Interviewer: Which surface of the UPF0213 protein PMI17_01064 does this nanobody cover?

The target sequence is: MEQGWQLYLLQTAAGMLYTGITTDVNRRLQQHQQGRGARSLRGKGPLTLVFHCDAGDRAAASRLEYQVKQLSRAQKLRLVAQQPPCLTTWFSRND

The starting nanobody, our first baseline, is: QVQLVETGGGLVQPGGSLRLSCTASGFTRRSLLMNWVRQAPGKGLEWLSGISTVVNSIYYADSVKGRFTISRDNAKNTLYLQMNSLQPDDTAVYFCAKSNKLSLLPSLHLSLIAYWGQGTQVTVSS

Predicted structure:
């Protein structure tokens, strides 16, 4: 598995947090910044990558993406502050 | 106990070259951007260059493009700045710095720095 999925969080200029998964973080960030990515990020000013981690295969990454999207804003900010290397372990300790 | 230690500063004649090194320790292995920043006497901070392995990109400020080269040795956890064609205006304290966030706009890189080294003095004088 040479190209695994990564989970990432972006923050807009206004502070909105966006969760995504991708196999190529650099390409996806450029798409978002150029307005060719998620509609919710269009026109939101400069985007900042605030978190990333390996997320395994597509199915595992999709499950992690769902779990992160269910987090409150406060929980997402705590995740960003803690910068865990592995989300599976992080969720086990924070459930 | 996160630590960034710069070495390789010194006195060099105009037109000369110098290579700075920065050894990082105590970090969690989650660096989005490693940076070089300088501060000339009596002036503010100037971001110079950054390298990210997460997005596989290298960035340079216009003032140093073509003269400075950033590189990294992952095995030694060491960041380098090769500085060529040095001029008196390059005289400054040079800092190694680490960011936990990354913008695709280089103008924001300085504002996203979370950790700073102590700096190493570079003096360009005849």
């Amino acid at each position: 598995m040479e190209q695994g999925w990564q989970l990432y969080l972006l923050q807009t200029a206004a502070g909105m947090l966006y969760t995504g998964i991708t196999t190529d973080v650099n390409r996806r960030l450029q798409q978002h910044q150029q307005g060719r990515g998620a509609r919710s990020l269009r026109g939101k000013g400069p985007l900042t990558l605030v978190f990333h981690c390996d997320a395994g295969d597509r199915a595992a990454a999709s499950r992690l993406e769902y779990q992160v999207k269910q987090l409150s804003r406060a929980q997402k900010l705590r995740l960003v502050a803690q910068q865990p290397p592995c989300l599976t372990t992080w969720f086990s300790r924070n459930d | 106990q996160v630590q960034l230690v710069e070495t390789g500063g010194g006195l060099v004649q105009p037109g000369g070259s110098l290579r700075l090194s920065c050894t990082a320790s105590g970090f969690t292995r989650r660096s989005l951007l490693m940076n070089w920043v300088r501060q000339a006497p009596g002036k503010g901070l100037e971001w110079l260059s950054g390298i990210s392995t997460v997005v596989n990109s290298i960035y340079y400020a216009d003032s140093v493009k073509g003269r400075f080269t950033i590189s990294r040795d992952n095995a030694k956890n060491t960041l380098y700045l090769q500085m060529n064609s040095l001029q008196p205006d390059d005289t400054a304290v040079y800092f190694c710095a680490k960011s936990n966030k990354l913008s695709l706009l280089p103008s924001l890189h300085l504002s996203l720095i979370a950790y700073w080294g102590q700096g190493t003095q570079v003096t360009v004088s005849s």

Designer: It covers a strand, a neighboring helix and nearby loops. All structures and binding effects here are computed, not measured. Numbering runs sequentially along each chain, without an antibody scheme.

Interviewer: What does V55S/L112T do in the first round?

Designer: Binder Val55 in CDR2 rests against target Asn26 and hydrogen-bonds to it through its own backbone, while Leu112 in CDR3 meets target Thr48. The modelled interaction gets weaker, with no reliable placement of the binder. Losing nonpolar surface may be responsible.

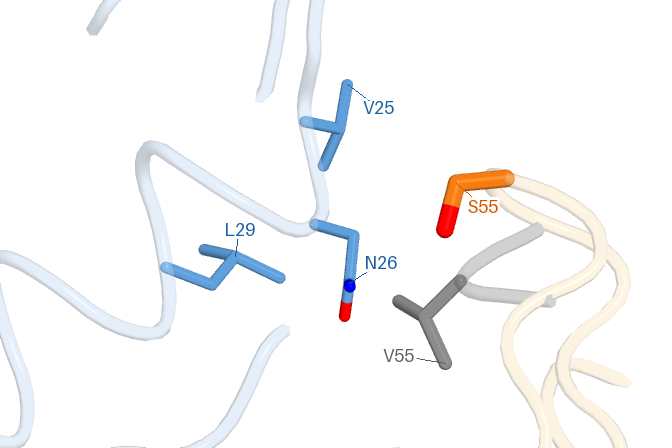
V55S is shown near target Val25, Asn26 and Leu29, with the old side chain gray, the new one orange and target residues blue. The close-ups each come from a single predicted structure, whose polar contacts are dashed; the text counts only contacts that most of the models share.

Interviewer: What about L102F?

Designer: Leu102 in CDR3 shares a backbone hydrogen bond with target Leu49. The swap is expected to enhance affinity and joins the baseline. Phe102 keeps that bond and reaches target Leu29, probably burying more hydrophobic surface.

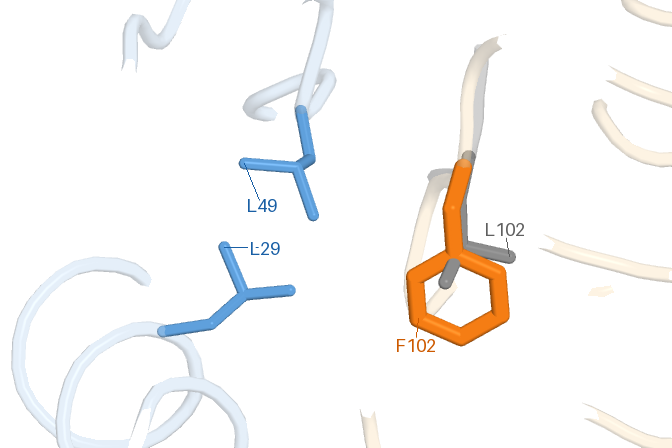
L102F is shown with target Leu29 and Leu49.

Interviewer: And L32S/V54N/K101E?

Designer: Leu32 in CDR1 contacts target Leu49 and His52, binder Val54 also meets His52, and binder Lys101 lies against target Thr48 and Val50. The combination is predicted to be strongly deleterious, leaving no dependable pose. Shorter or more polar side chains may cover the strand poorly.

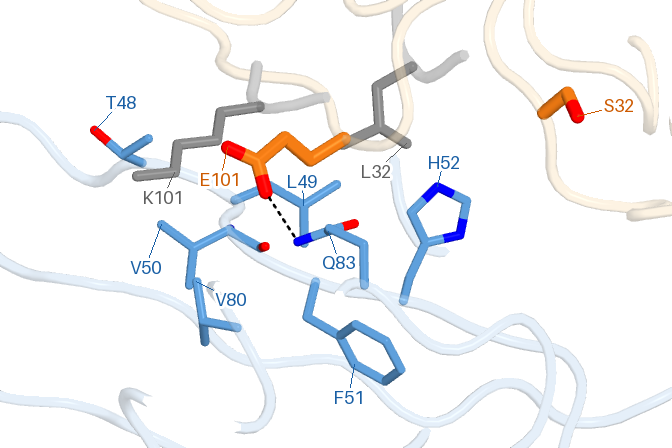
K101E and L32S are shown along target Thr48 through His52.

Interviewer: How does I58T fare?

Designer: Ile58 in CDR2 has no consistent target contact. Still, the swap is expected to reduce affinity. The binder's placement becomes uncertain, and contacts don't explain why.

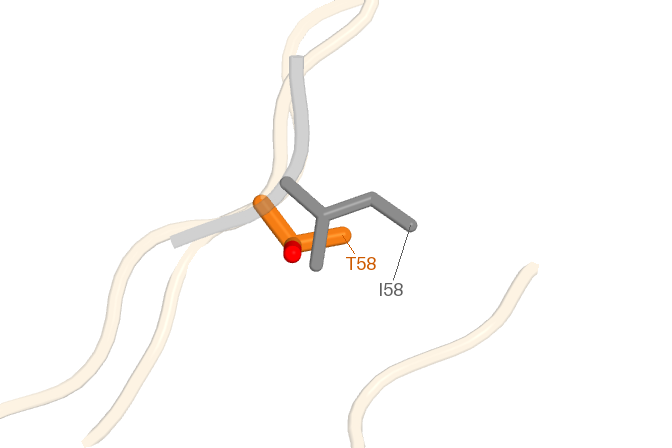
I58T is shown with no target residue close enough to draw.

Interviewer: And S103Q?

Designer: Ser103 in CDR3 grazes target Leu47 and Thr48. The modelled interaction gets much weaker, and no trustworthy pose emerges. Glutamine may be too long for this spot.

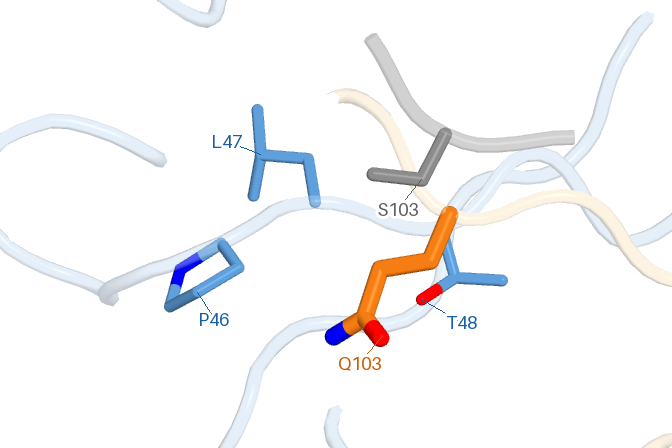
S103Q is shown beside target Pro46, Leu47 and Thr48.

Interviewer: What happens with V54I/S57G/F102Y?

Designer: Binder Val54 meets target His52, binder Ser57 brushes target Asn26, and binder Phe102 engages target Leu29 and Leu49. This set is predicted to be deleterious. Ile54 and Tyr102 preserve their contacts, while Gly57 loses its light touch. Glycine's flexibility or the burial of tyrosine's hydroxyl could be costly.

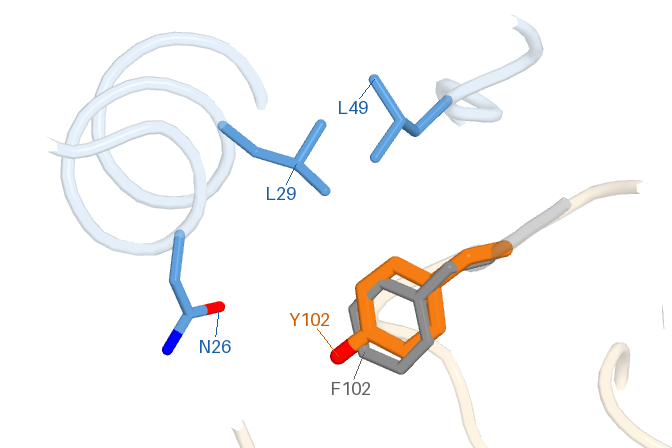
F102Y is shown with target Asn26, Leu29 and Leu49.

Interviewer: And L105Q?

Designer: Leu105 in CDR3 leans on target Pro46. The swap is predicted to be neutral, so the baseline stays. Glutamine keeps that contact, suggesting tolerance for polarity, although binder Arg29 loses a hydrogen bond to target Gln83.

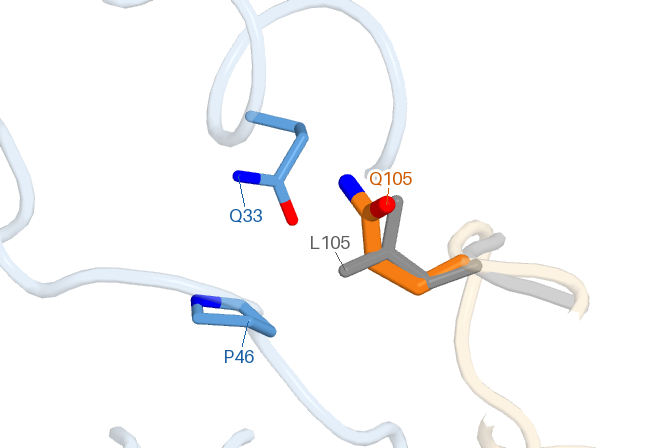
L105Q is shown near target Gln33 and Pro46.

Interviewer: What about L32I/L33M/L108E?

Designer: Binder Leu32 contacts target Leu49 and His52, binder Leu33 has no lasting target partner, and binder Leu108 skims target Pro46. Together the swaps are expected to reduce affinity. Ile32 retains its contacts, but Met33 and Glu108 make no steady ones. Binder Arg29 loses hydrogen bonds to target His52 and Gln83, which may contribute.

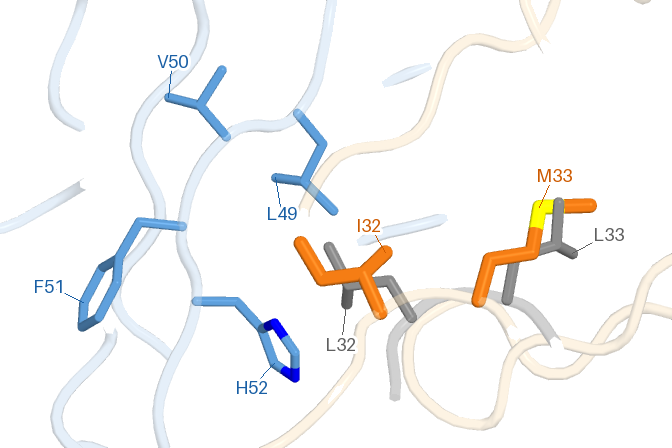
L32I and L33M are shown beside target Leu49 through His52.

Interviewer: How about R30N/V55W/L105Q?

Designer: Binder Arg30 grazes target His52, while binder Val55 and Leu105 meet target Asn26 and Pro46, respectively. The modelled interaction gets stronger, and all three swaps enter the baseline. Trp55 spans target Val25, Asn26 and Leu49, Asn30 lightly touches target His52 and the Gln83 to Pro85 loop, and Gln105 stays on Pro46. Tryptophan's broad ring plausibly outweighs the hydrogen bonds lost by binder Arg29 and position 55, though its effect isn't isolated.

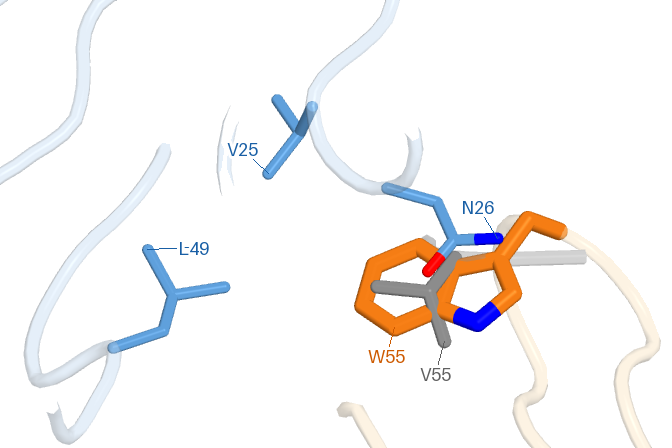
V55W is shown with target Val25, Asn26 and Leu49.

Interviewer: And N30H/W55H?

Designer: Binder Asn30 skims target His52 and that loop, and binder Trp55 bridges helix and strand. The pair is predicted to be highly deleterious, with no reliable docking position. Histidine may be too small and polar to replace tryptophan, but either swap could matter.

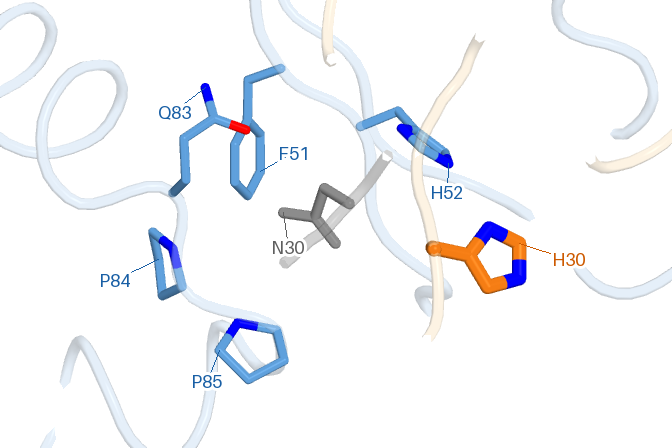
N30H, laid onto the earlier design's pose, is shown near target His52, Gln83, Pro84 and Pro85.

Interviewer: What does L32I/S57N/L112I do?

Designer: Binder Leu32 meets target Leu49 and His52, binder Ser57 brushes target Asn26, and binder Leu112 rests on target Thr48. The modelled interaction weakens. Ile32 keeps only His52, Asn57 still brushes Asn26, and Ile112 hardly reaches Thr48. Looser strand packing may be the cause, even though binder Phe102 now also presses against Leu49.

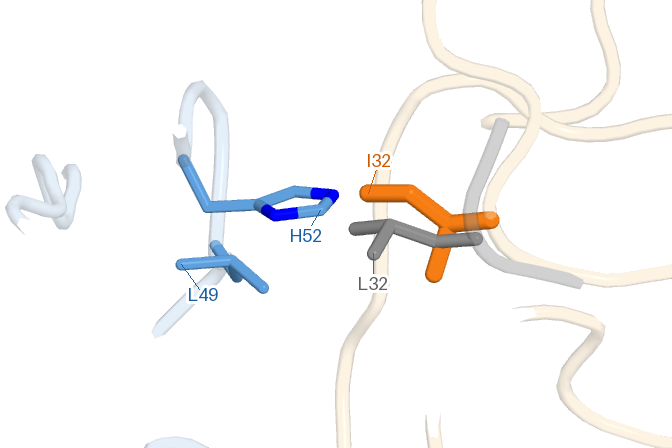
L32I is shown with target Leu49 and His52.

Interviewer: And L32I alone?

Designer: Binder Leu32 again starts against target Leu49 and His52. This swap is predicted to be beneficial and is carried forward. Ile32 keeps both partners, so its branching perhaps fits better. That points to S57N, L112I or both as the previous round's problem.

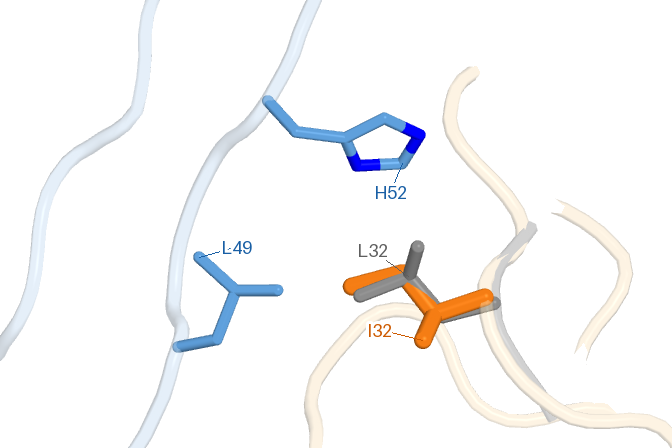
L32I is shown beside target Leu49 and His52.

Interviewer: What about W55Q?

Designer: Binder Trp55 covers target Val25, Asn26 and Leu49. Replacing it is expected to reduce affinity sharply. Gln55 contacts target Asp24 instead, and binder Asn30 loses a hydrogen bond that the baseline makes to target His52's backbone. Binder Lys101 gains target Thr48, but that apparently cannot replace the ring's coverage.

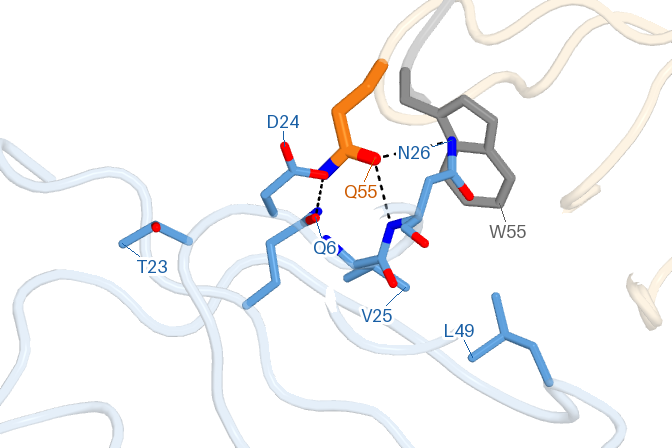
W55Q is shown near target Asp24, Val25, Asn26 and Leu49.

Interviewer: And L104I?

Designer: Leu104 in CDR3 nestles against Leu29, Gln30 and Gln33 on the target helix. The modelled interaction becomes far weaker. Ile104 loses Leu29, and binder Asn30 loses its bond to target His52, although binder Tyr59 bonds to target Asn26 and binder Lys101 reaches target Thr48. Branching nearer the backbone probably spoils the fit.

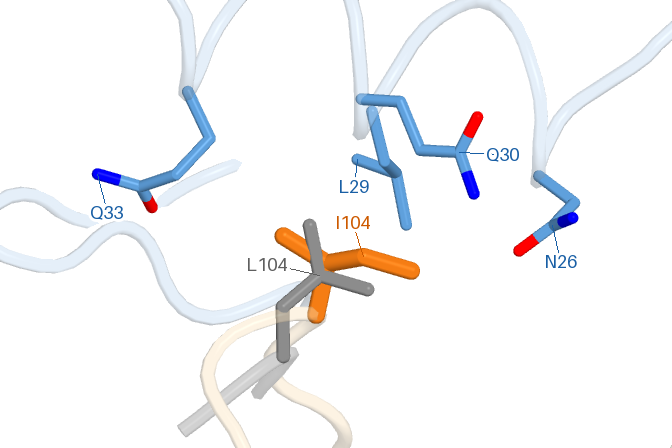
L104I is shown with target Asn26, Leu29, Gln30 and Gln33.

Interviewer: How does K101Q/S103N fare?

Designer: Binder Lys101 lies on target Val50, and binder Ser103 skims target Leu47 and Thr48. The pair is predicted to be strongly deleterious, leaving the pose unresolved. Crowding at 103 would fit the earlier glutamine result, though losing lysine may also count.

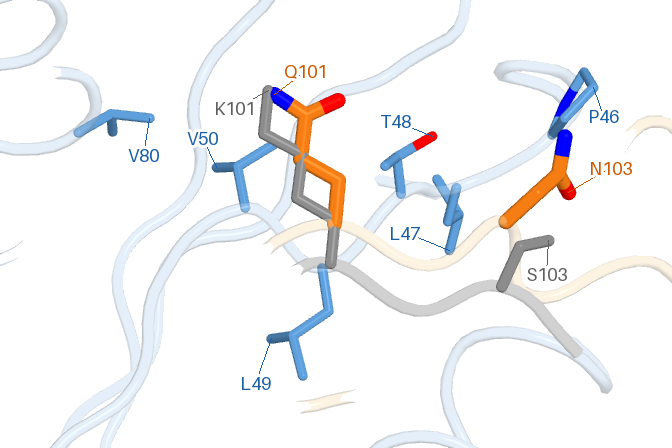
K101Q and S103N are shown along target Pro46 through Val50.

Interviewer: And N30R/F102L?

Designer: Binder Asn30 bonds to target His52's backbone, while binder Phe102 touches target Leu29 and bonds to target Leu49. Restoring the starting residues is expected to reduce affinity greatly. No dependable pose remains. Losing the ring plausibly contributes, given its earlier predicted benefit.

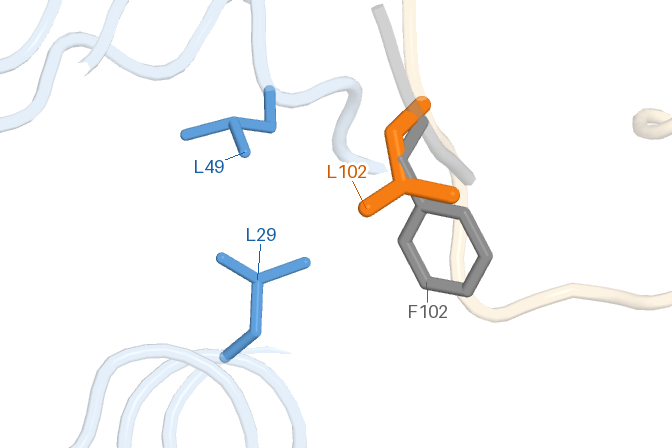
F102L is shown with target Leu29 and Leu49.

Interviewer: What happens with L104W?

Designer: Binder Leu104 sits against target Leu29, Gln30 and Gln33. The modelled interaction gets much weaker. Trp104 keeps Leu29 and Gln30 but loses Gln33. Taken with isoleucine, this suggests that shape matters here more than hydrophobic bulk.

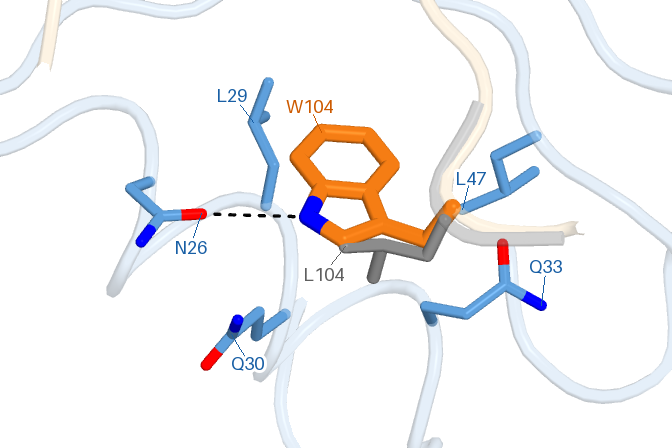
L104W is shown near target Leu29, Gln30, Gln33 and Leu47.

Interviewer: And I58T/H109L?

Designer: Neither Ile58 in CDR2 nor His109 in CDR3 steadily contacts the target. The pair is expected to enhance affinity and enters the baseline. The new residues make no steady contact either, but binder Asn100 now meets target Gln83. The effect may be indirect, through loop shape. I58T alone is predicted to be deleterious on an earlier baseline, so neither swap can take sole credit.

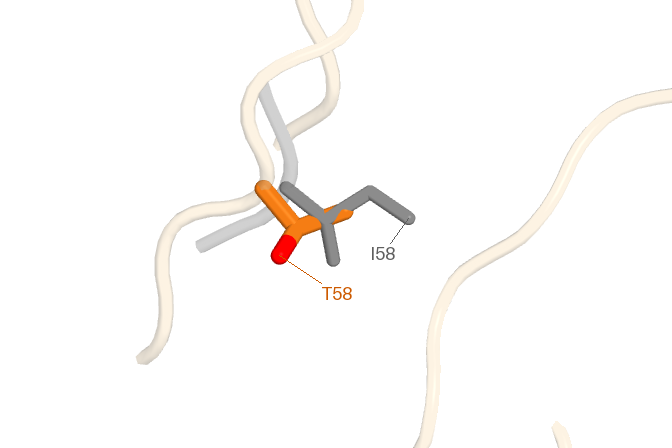
I58T is shown without target residues, as none lies close enough.

Interviewer: Which design is best overall?

Designer: It carries R30N/L32I/V55W/I58T/L102F/L105Q/H109L, and its modelled interaction is far stronger than the starting one, with a confidently predicted interface.

Its sequence is: QVQLVETGGGLVQPGGSLRLSCTASGFTRNSILMNWVRQAPGKGLEWLSGISTVWNSTYYADSVKGRFTISRDNAKNTLYLQMNSLQPDDTAVYFCAKSNKFSLQPSLLLSLIAYWGQGTQVTVSS

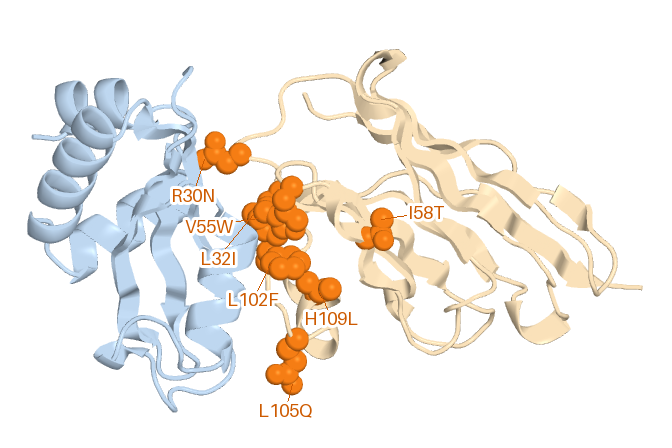
The whole final complex shows the target in pale blue, the binder in pale orange and side chains that differ from the start as orange spheres.

Interviewer: So what does this target want from a binder?

Designer: The predictions favor well-fitted hydrophobic coverage of its helix and strand. That means binder Trp55 across target Val25, Asn26 and Leu49, binder Phe102 against target Leu29 with a backbone bond to Leu49, and binder Leu104 on the helix. Binder Ile32 and Val54 cover target His52, while binder Lys101 and Leu112 cover target Val50 and Thr48.

Small polar residues appear to suit the target's loops. In the final model, binder Asn30 bonds to the backbone of target Gln83 and Pro84, and binder Ser103 to that of target Leu47. Binder position 105 accepts leucine or glutamine.

The predictions argue against smaller polar replacements for Trp55, larger side chains at 103, and isoleucine or tryptophan at 104. Making the strand-covering residues more polar also looks unfavorable, though that evidence comes only from combined swaps.